The target was a protein from Hyphomicrobiales annotated as RNA signal recognition particle.

Target sequence: MFISGWVVPVPTDKREEFKKWAEVSVAFFKENGAIDAVNGWGDYVPDGQLTSLPMAVKLQPGETVVFGWIVWPDKETNDRTMQAMMVDPRFGPEQNPMPADGKRIIFGGFSLLNRM

Starting nanobody, numbered sequentially along the chain: EVKLVESGGGLVQPGGSLRLSCAASGSDLSYPLEGWYRQTPGKQRDLVADIFSDGKANYGDSVKGRFTISRDNTKNTVYLQMNSLKPEDTAVYYCYGLSYSFTPYWGQGTQVTVSS

Predicted structure:
């Protein structure tokens, strides 16, 4: 299995806008074979001293940390889904803009180590 | 706002070579996926080649072995080396990128014409 993960700073007053934005993406991921797709709205996210999620995304006053991930059967399914997103009319700079600063999103792909 | 600018298109004889460049401007964001599509009049866009942020490249069947995609992260530029060009490679070539906010970006297109 393969995992895509992200951390993004979202204006706190745009929680519902972000939820609606994410529902379009999550629906698309599930249509394309995602096993699971989640976004978590920050509840308790420590500021840290040496490092933290707020530091990593340069969190600003009035923003909340969102943590999310997608579980895929394999990396090939993730890759094909990203390719399909390029040409899907639901996505585009004007069609479904993320209600957050995309420059501060952090993102990665991970091979499954374990599942208990 | 991210802008993609293609260059390197033109007229070439069969068997010739061209190198397309796609420069990204307006952000230092890494794309998880970048690539090239091409379109002939009256047809849908065909995948030519793409490259993921981990360096994995994919090619359309009709160009495999003749075209090479590469990325220079220091210049934020994606290249398409096109060798052994054929008349059926005649098309408008579009650079594209998918941002980490799932926003696709397309270049304006550059014409490649292969004729004797």
């Amino acid at each position: 299995m393969f995992i895509s993960g992200w951390v993004v700073p979202v204006p706190t007053d745009k929680r519902e806008e972000f939820k609606k934005w994410a529902e379009v993406s999550v629906a698309f991921f599930k249509e394309n074979g995602a096993i699971d797709a989640v976004n978590g709205w920050g509840d308790y996210v420590p500021d840290g001293q040496l490092t933290s999620l707020p530091m990593a995304v340069k969190l600003q006053p009035g923003e909340t940390v969102v943590f999310g991930w997608i579980v895929w059967p394999d990396k090939e399914t993730n890759d094909r889904t990203m390719q399909a997103m390029m040409v899907d009319p639901r996505f585009g700079p004007e069609q479904n803009p993320m209600p957050a600063d995309g420059k501060r999103i952090i993102f990665g792909g991970f091979s499954l180590l374990n599942r208990m | 706002e991210v802008k993609l600018v293609e260059s390197g298109g033109g007229l070439v004889q069969p068997g010739g070579s061209l190198r397309l460049s796609c420069a990204a401007s307006g952000s230092d964001l890494s794309y998880p996926l970048e690539g090239w599509y091409r379109q002939t009049p009256g047809k849908q866009r065909d995948l030519v080649a793409d490259i993921f942020s981990d360096g994995k490249a994919n090619y359309g069947d009709s160009v495999k072995g003749r075209f090479t995609i590469s990325r220079d992260n220091t210049k934020n530029t994606v290249y398409l080396q096109m060798n052994s060009l054929k008349p059926e490679d005649t098309a408008v070539y579009y650079c594209y990128g998918l941002s980490y906010s799932f926003t696709p970006y397309w270049g304006q297109g550059t014409q490649v014409t292969v004729s004797s």

All structures and outcomes here are computed predictions, untested by experiment.

## Round 1: Asp54Ala/Tyr100Lys

The binder's Asp54, in CDR2, formed a salt bridge with target Lys75, while Tyr100, in CDR3, lay against target Ile105 and Phe107. With both replaced, the target was predicted to be engaged about as well as by the starting design, which remained the incumbent. Ala54 made no lasting contact. Lys100 kept the tyrosine's partners and hydrogen-bonded to the target backbone at Lys103 and Ile105, so gains may have offset losses.

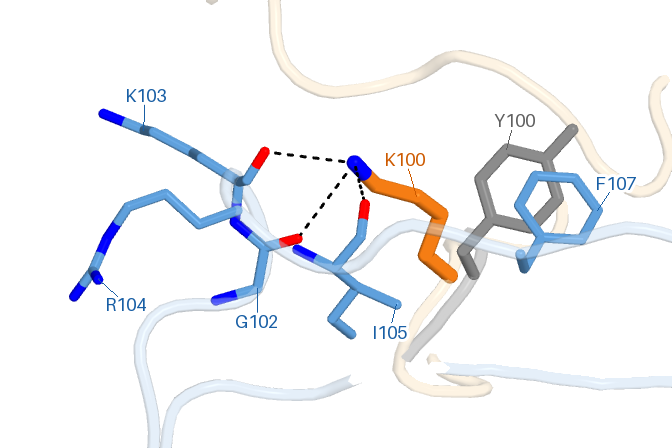
Tyr100Lys beside target Lys103, Ile105 and Phe107, with the old side chain gray, the new one orange and the target blue. Dashes in these pictures mark polar contacts in a single prediction; the text counts only contacts that most of the models share.

## Round 2: Gly26Arg

Gly26, in CDR1, only grazed target Lys103. As a result of Gly26Arg, predicted affinity was neither gained nor lost, and the incumbent stayed. The arginine found no steady partner, suggesting a peripheral position.

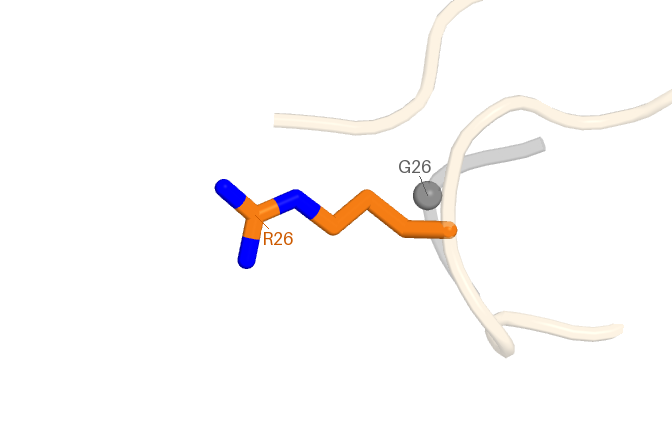
Gly26Arg, with no target residue near enough to show.

## Round 3: Leu98Met

Leu98, in CDR3, rested on Met82, Met85 and Met86 of a target helix. The predicted affinity class for Leu98Met was unaltered, so leucine stayed. The new methionine kept target Met85 and Met86 but lost Met82; either nonpolar side chain apparently suited this greasy patch.

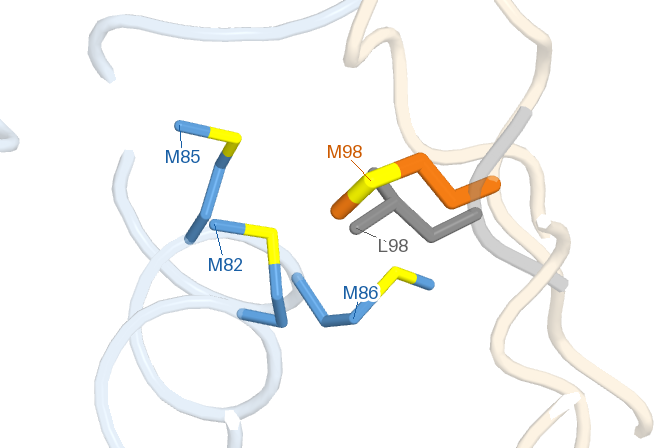
Leu98Met with target Met82, Met85 and Met86.

## Round 4: Phe52Arg

Phe52, in CDR2, leaned on Asp79 and Gln83 of that same helix. For the binder carrying Phe52Arg, the modelled association was on par with the incumbent, which was retained. However, the binder adopted a different pose, in which Arg52 held no steady contact. The tie therefore said little about arginine in the original arrangement.

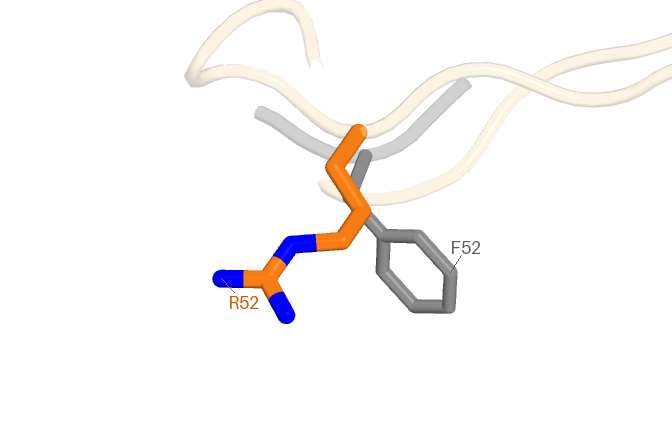
Phe52Arg, with the old binder overlaid on the new pose and no target residue near enough to show.

## Round 5: Gly97Ile

Gly97, in CDR3, barely reached target Met86. With Gly97Ile in place, the target was predicted to be engaged better than by the incumbent, and the substitution was carried forward. Isoleucine hardly touched Met86 either, so contacts did not explain the gain. Replacing a flexible glycine may have steadied the base of the loop.

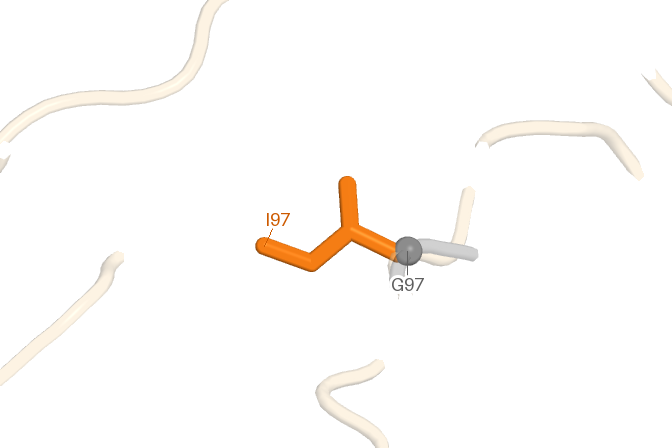
Gly97Ile, with no target residue within drawing range.

## Round 6: Leu33Thr/Thr103Leu

Leu33, in CDR1, met target Met82 and Gln83, and Thr103, in CDR3, sat against target Pro93. Predicted affinity fell sharply as a result of the pair, which was dropped. The complex could not be modelled with confidence, leaving no reliable contacts to interpret and no way to say which substitution was responsible.

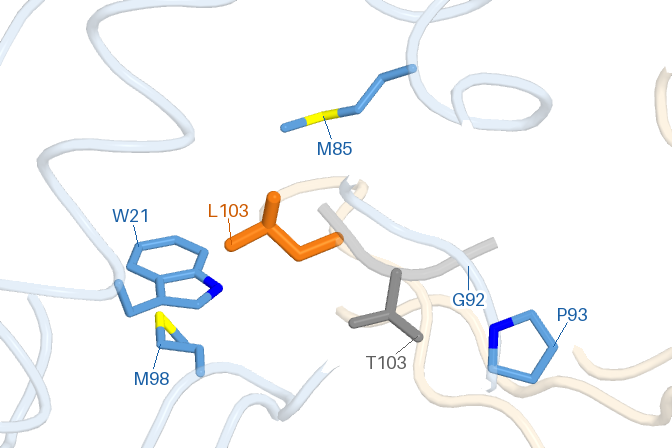
Thr103Leu with target Trp21, Met85, Gly92, Pro93 and Met98.

## Round 7: Leu33Tyr/Tyr96Lys

Leu33 again started against target Met82 and Gln83, while Tyr96, at the base of CDR3, touched target Met86. The predicted affinity class for the pair was compromised, and the incumbent stood.

Tyr33 traded Met82 for Met86, and Lys96 touched Met86 and hydrogen-bonded to its backbone. Meanwhile, the binder's framework residues Tyr37 and Trp106 lost target Val87 and Met86, respectively. That lost packing may have outweighed the new bond, though neither substitution was tested alone.

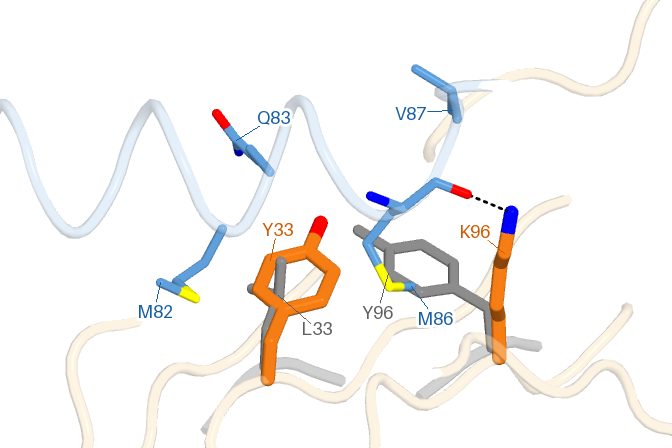
Leu33Tyr/Tyr96Lys with target Met82, Gln83, Met86 and Val87.

## Round 8: Asn58Thr

Asn58, in CDR2, only brushed target Gln83. For the binder carrying Asn58Thr, the modelled association was favored over the incumbent, and this design took its place. Thr58 formed a hydrogen bond with Gln83, probably because its hydroxyl was better placed than the asparagine amide to meet this polar spot on the helix.

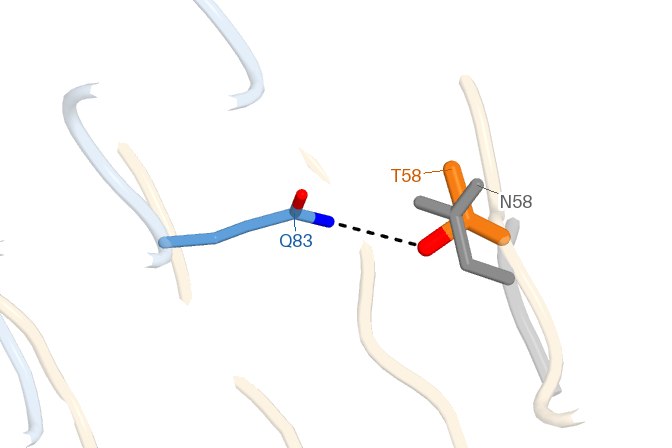
Asn58Thr with target Gln83.

## Round 9: Pro32Ile

Pro32, in CDR1, touched target Met82. With Pro32Ile in place, the target was predicted to be engaged better than by the incumbent, so isoleucine was kept. It reached both Met82 on the helix and Phe107 on a target strand, and the binder's Phe102 picked up target Trp6. The branched hydrocarbon likely filled the nonpolar space between helix and strand more fully.

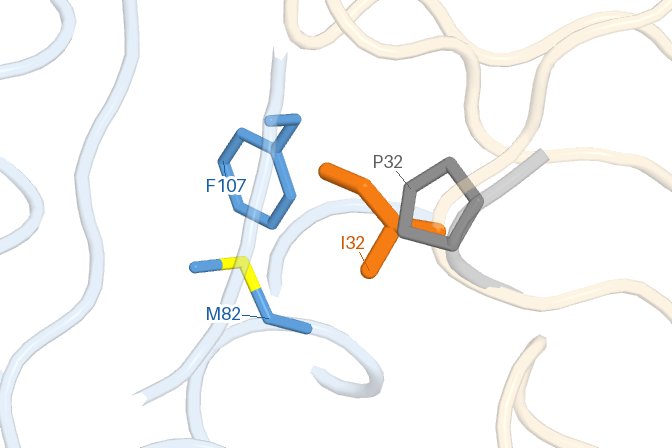
Pro32Ile with target Met82 and Phe107.

## Round 10: Phe52Ile

In the incumbent, the binder's Phe52 lay against target Asp79. As a result of Phe52Ile, predicted affinity was lost, and phenylalanine stayed. Ile52 still touched Asp79, but the salt bridge from binder Lys56 to that aspartate disappeared. In this pose, the flat ring may have supported the neighboring charge pair better than a branched side chain could.

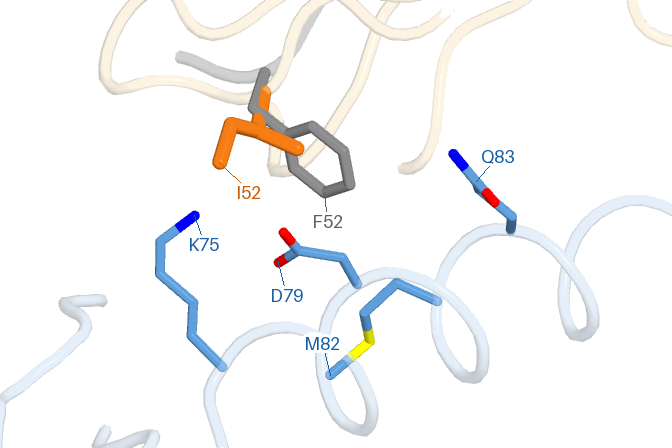
Phe52Ile with target Lys75, Asp79, Met82 and Gln83.

## Round 11: Ser101Val

Ser101, in CDR3, touched Met98 in a target loop. The predicted affinity class for Ser101Val was compromised, and it was not adopted. Valine added contacts with target Gly102 and Ile105, yet the binder's Phe102 lost target Trp6. The extra bulk may have nudged that neighboring ring out of position.

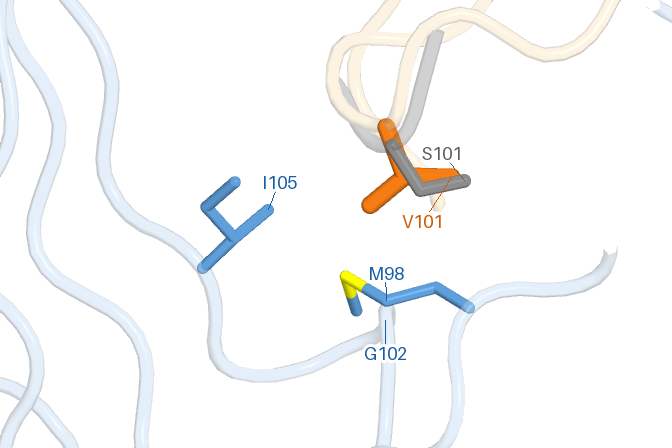
Ser101Val with target Met98, Gly102 and Ile105.

## Round 12: Ser101Ala

The same serine, against target Met98, was next changed to alanine. The modelled association was on par with the incumbent, which kept Ser101. Alanine preserved the Met98 contact. Taken with the valine result, this suggested that small size mattered here more than the hydroxyl.

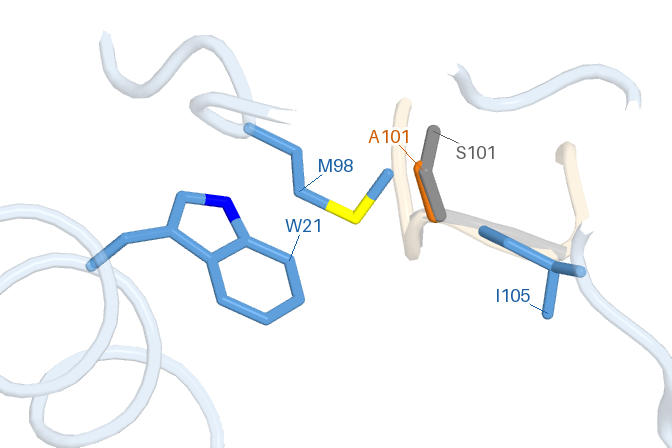
Ser101Ala with target Trp21, Met98 and Ile105.

## Round 13: Tyr96Thr/Tyr100Phe

The binder's Tyr96 rested on target Met86, and Tyr100 on target Ile105 and Phe107. With both substitutions in place, the target was predicted to be engaged better than by the incumbent, and both were carried forward.

Thr96 retained Met86, while Phe100 added target Ile106 to the tyrosine's partners. Binder Phe52 also gained target Met82, and binder Trp106 gained target Val87. A smaller residue at 96 and a ring without a hydroxyl at 100 may have allowed closer nonpolar packing, but their contributions could not be separated.

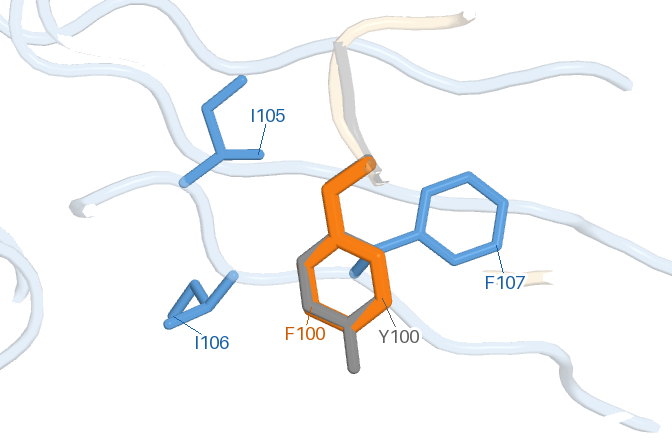
Tyr100Phe with target Ile105, Ile106 and Phe107.

## Round 14: Phe52Leu/Phe102Gly

Phe52 now touched target Asp79 and Met82, while Phe102, in CDR3, nestled among target Trp6, Phe29, Met82, Met85 and Phe107. As a result of the pair, predicted affinity dropped steeply, and both phenylalanines were retained.

Leu52 kept only Asp79, and Gly102 merely skimmed target Met85 and Phe91. Binder Ile32 lost target Phe107, and binder Phe100 exchanged target Ile106 for Trp6. Emptying the pocket of aromatics and methionines was a plausible cause, although the change at 52 may also have contributed.

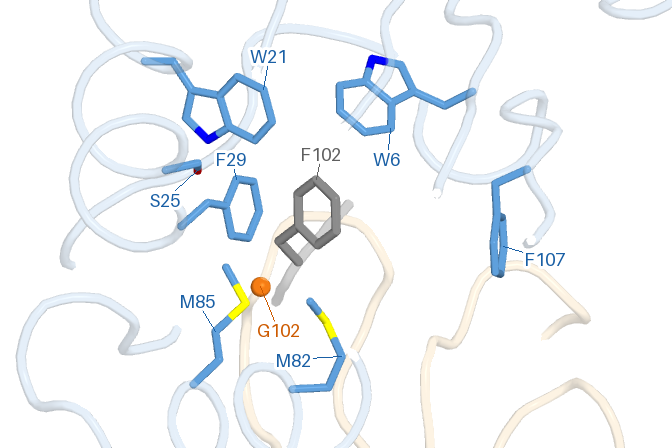
Phe102Gly with target Trp6, Trp21, Ser25, Phe29, Met82, Met85 and Phe107.

## Round 15: Ile32Glu

The binder's Ile32 bridged target Met82 and Phe107. The predicted affinity class for Ile32Glu was compromised, so isoleucine stayed. Glutamate kept Met82, lost Phe107 and brought its negative charge close to target Asp79. Binder Phe52 and Phe100 also lost target Met82 and Ile106, respectively. Repulsion and poorer packing probably both played a part.

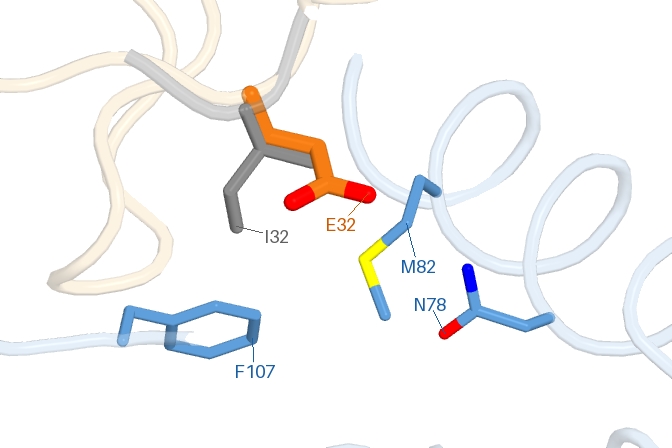
Ile32Glu with target Asn78, Met82 and Phe107.

## Round 16: Ile97Leu

The binder's Ile97 made only glancing contact with target Met86. For the binder carrying Ile97Leu, the modelled association was on par with the incumbent, which remained. Leucine was equally aloof from Met86, and binder Phe52 lost target Met82 at no evident cost. Either bulky aliphatic residue seemed able to serve here.

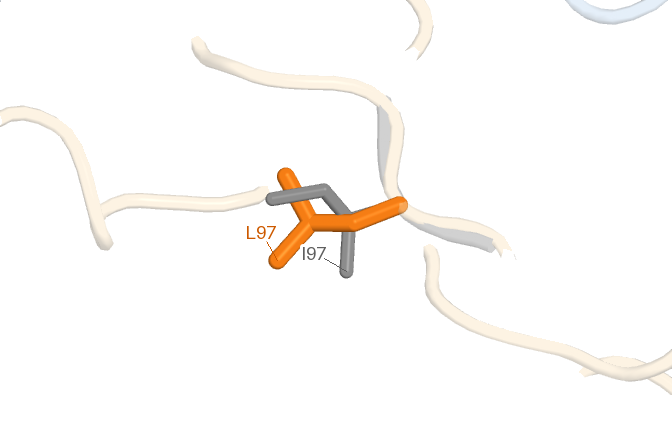
Ile97Leu, with no target residue close enough to draw.

## Round 17: Ile32Arg

Ile32, still against target Met82 and Phe107, was changed to arginine. With Ile32Arg in place, the target was predicted to be engaged worse than by the incumbent, and the substitution was discarded.

Arg32 kept Phe107 but lost Met82, and formed no salt bridge with target Asp79. The binder's Phe52, Phe100 and Phe102 lost target Met82, Ile106 and Phe107, respectively, although Phe52 regained target Gln83. Since both charges fared worse than isoleucine, this site likely called for nonpolar packing.

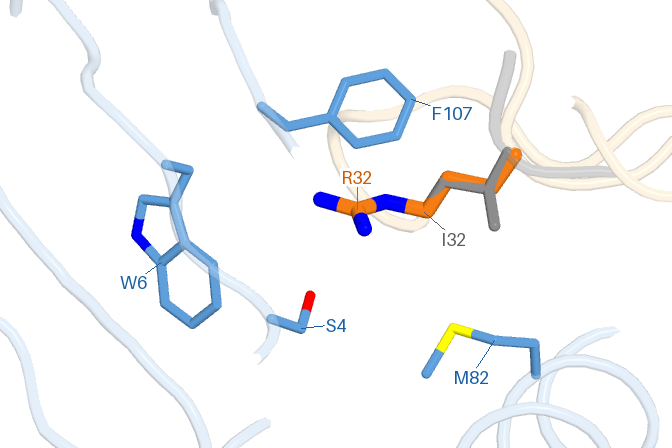
Ile32Arg with target Ser4, Trp6, Met82 and Phe107.

## What this target wants

The best design came from round 13 and carried Pro32Ile/Asn58Thr/Tyr96Thr/Gly97Ile/Tyr100Phe. It was predicted to bind far better than the starting nanobody, with a confidently modelled interface.

Final sequence: EVKLVESGGGLVQPGGSLRLSCAASGSDLSYILEGWYRQTPGKQRDLVADIFSDGKATYGDSVKGRFTISRDNTKNTVYLQMNSLKPEDTAVYYCTILSFSFTPYWGQGTQVTVSS

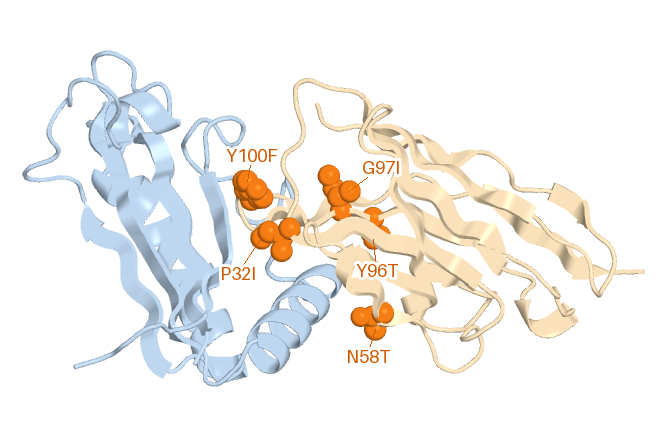
The final complex, with the target pale blue, the binder pale orange and the side chains that differ from the start as orange spheres.

The predictions favor a largely nonpolar grip on the target's methionine-rich helix and the nearby strands. On the binder, that means an aromatic ring at 102 in the pocket by target Trp6, Phe29 and Met85, isoleucine at 32 spanning target Met82 and Phe107, and leucine or methionine at 98 against the helix. Phe100, lying along target Ile105 to Phe107, was favored together with Thr96. Position 97 preferred isoleucine or leucine to glycine despite scarcely touching the target, while 101 did best with a small residue.

CDR2 supplies the polar contacts. The predictions favor threonine at 58 for its hydrogen bond to target Gln83, and phenylalanine over isoleucine at 52, beside the salt bridge between binder Lys56 and target Asp79. The bridge from binder Asp54 to target Lys75 appeared dispensable, at least alongside Lys100.

The predictions argue against either charge at 32 and branched bulk at 101. They also counsel caution with changing Leu33 or Thr103, putting lysine at 96 or stripping the ring from 102, though each of these was tried only as part of a pair.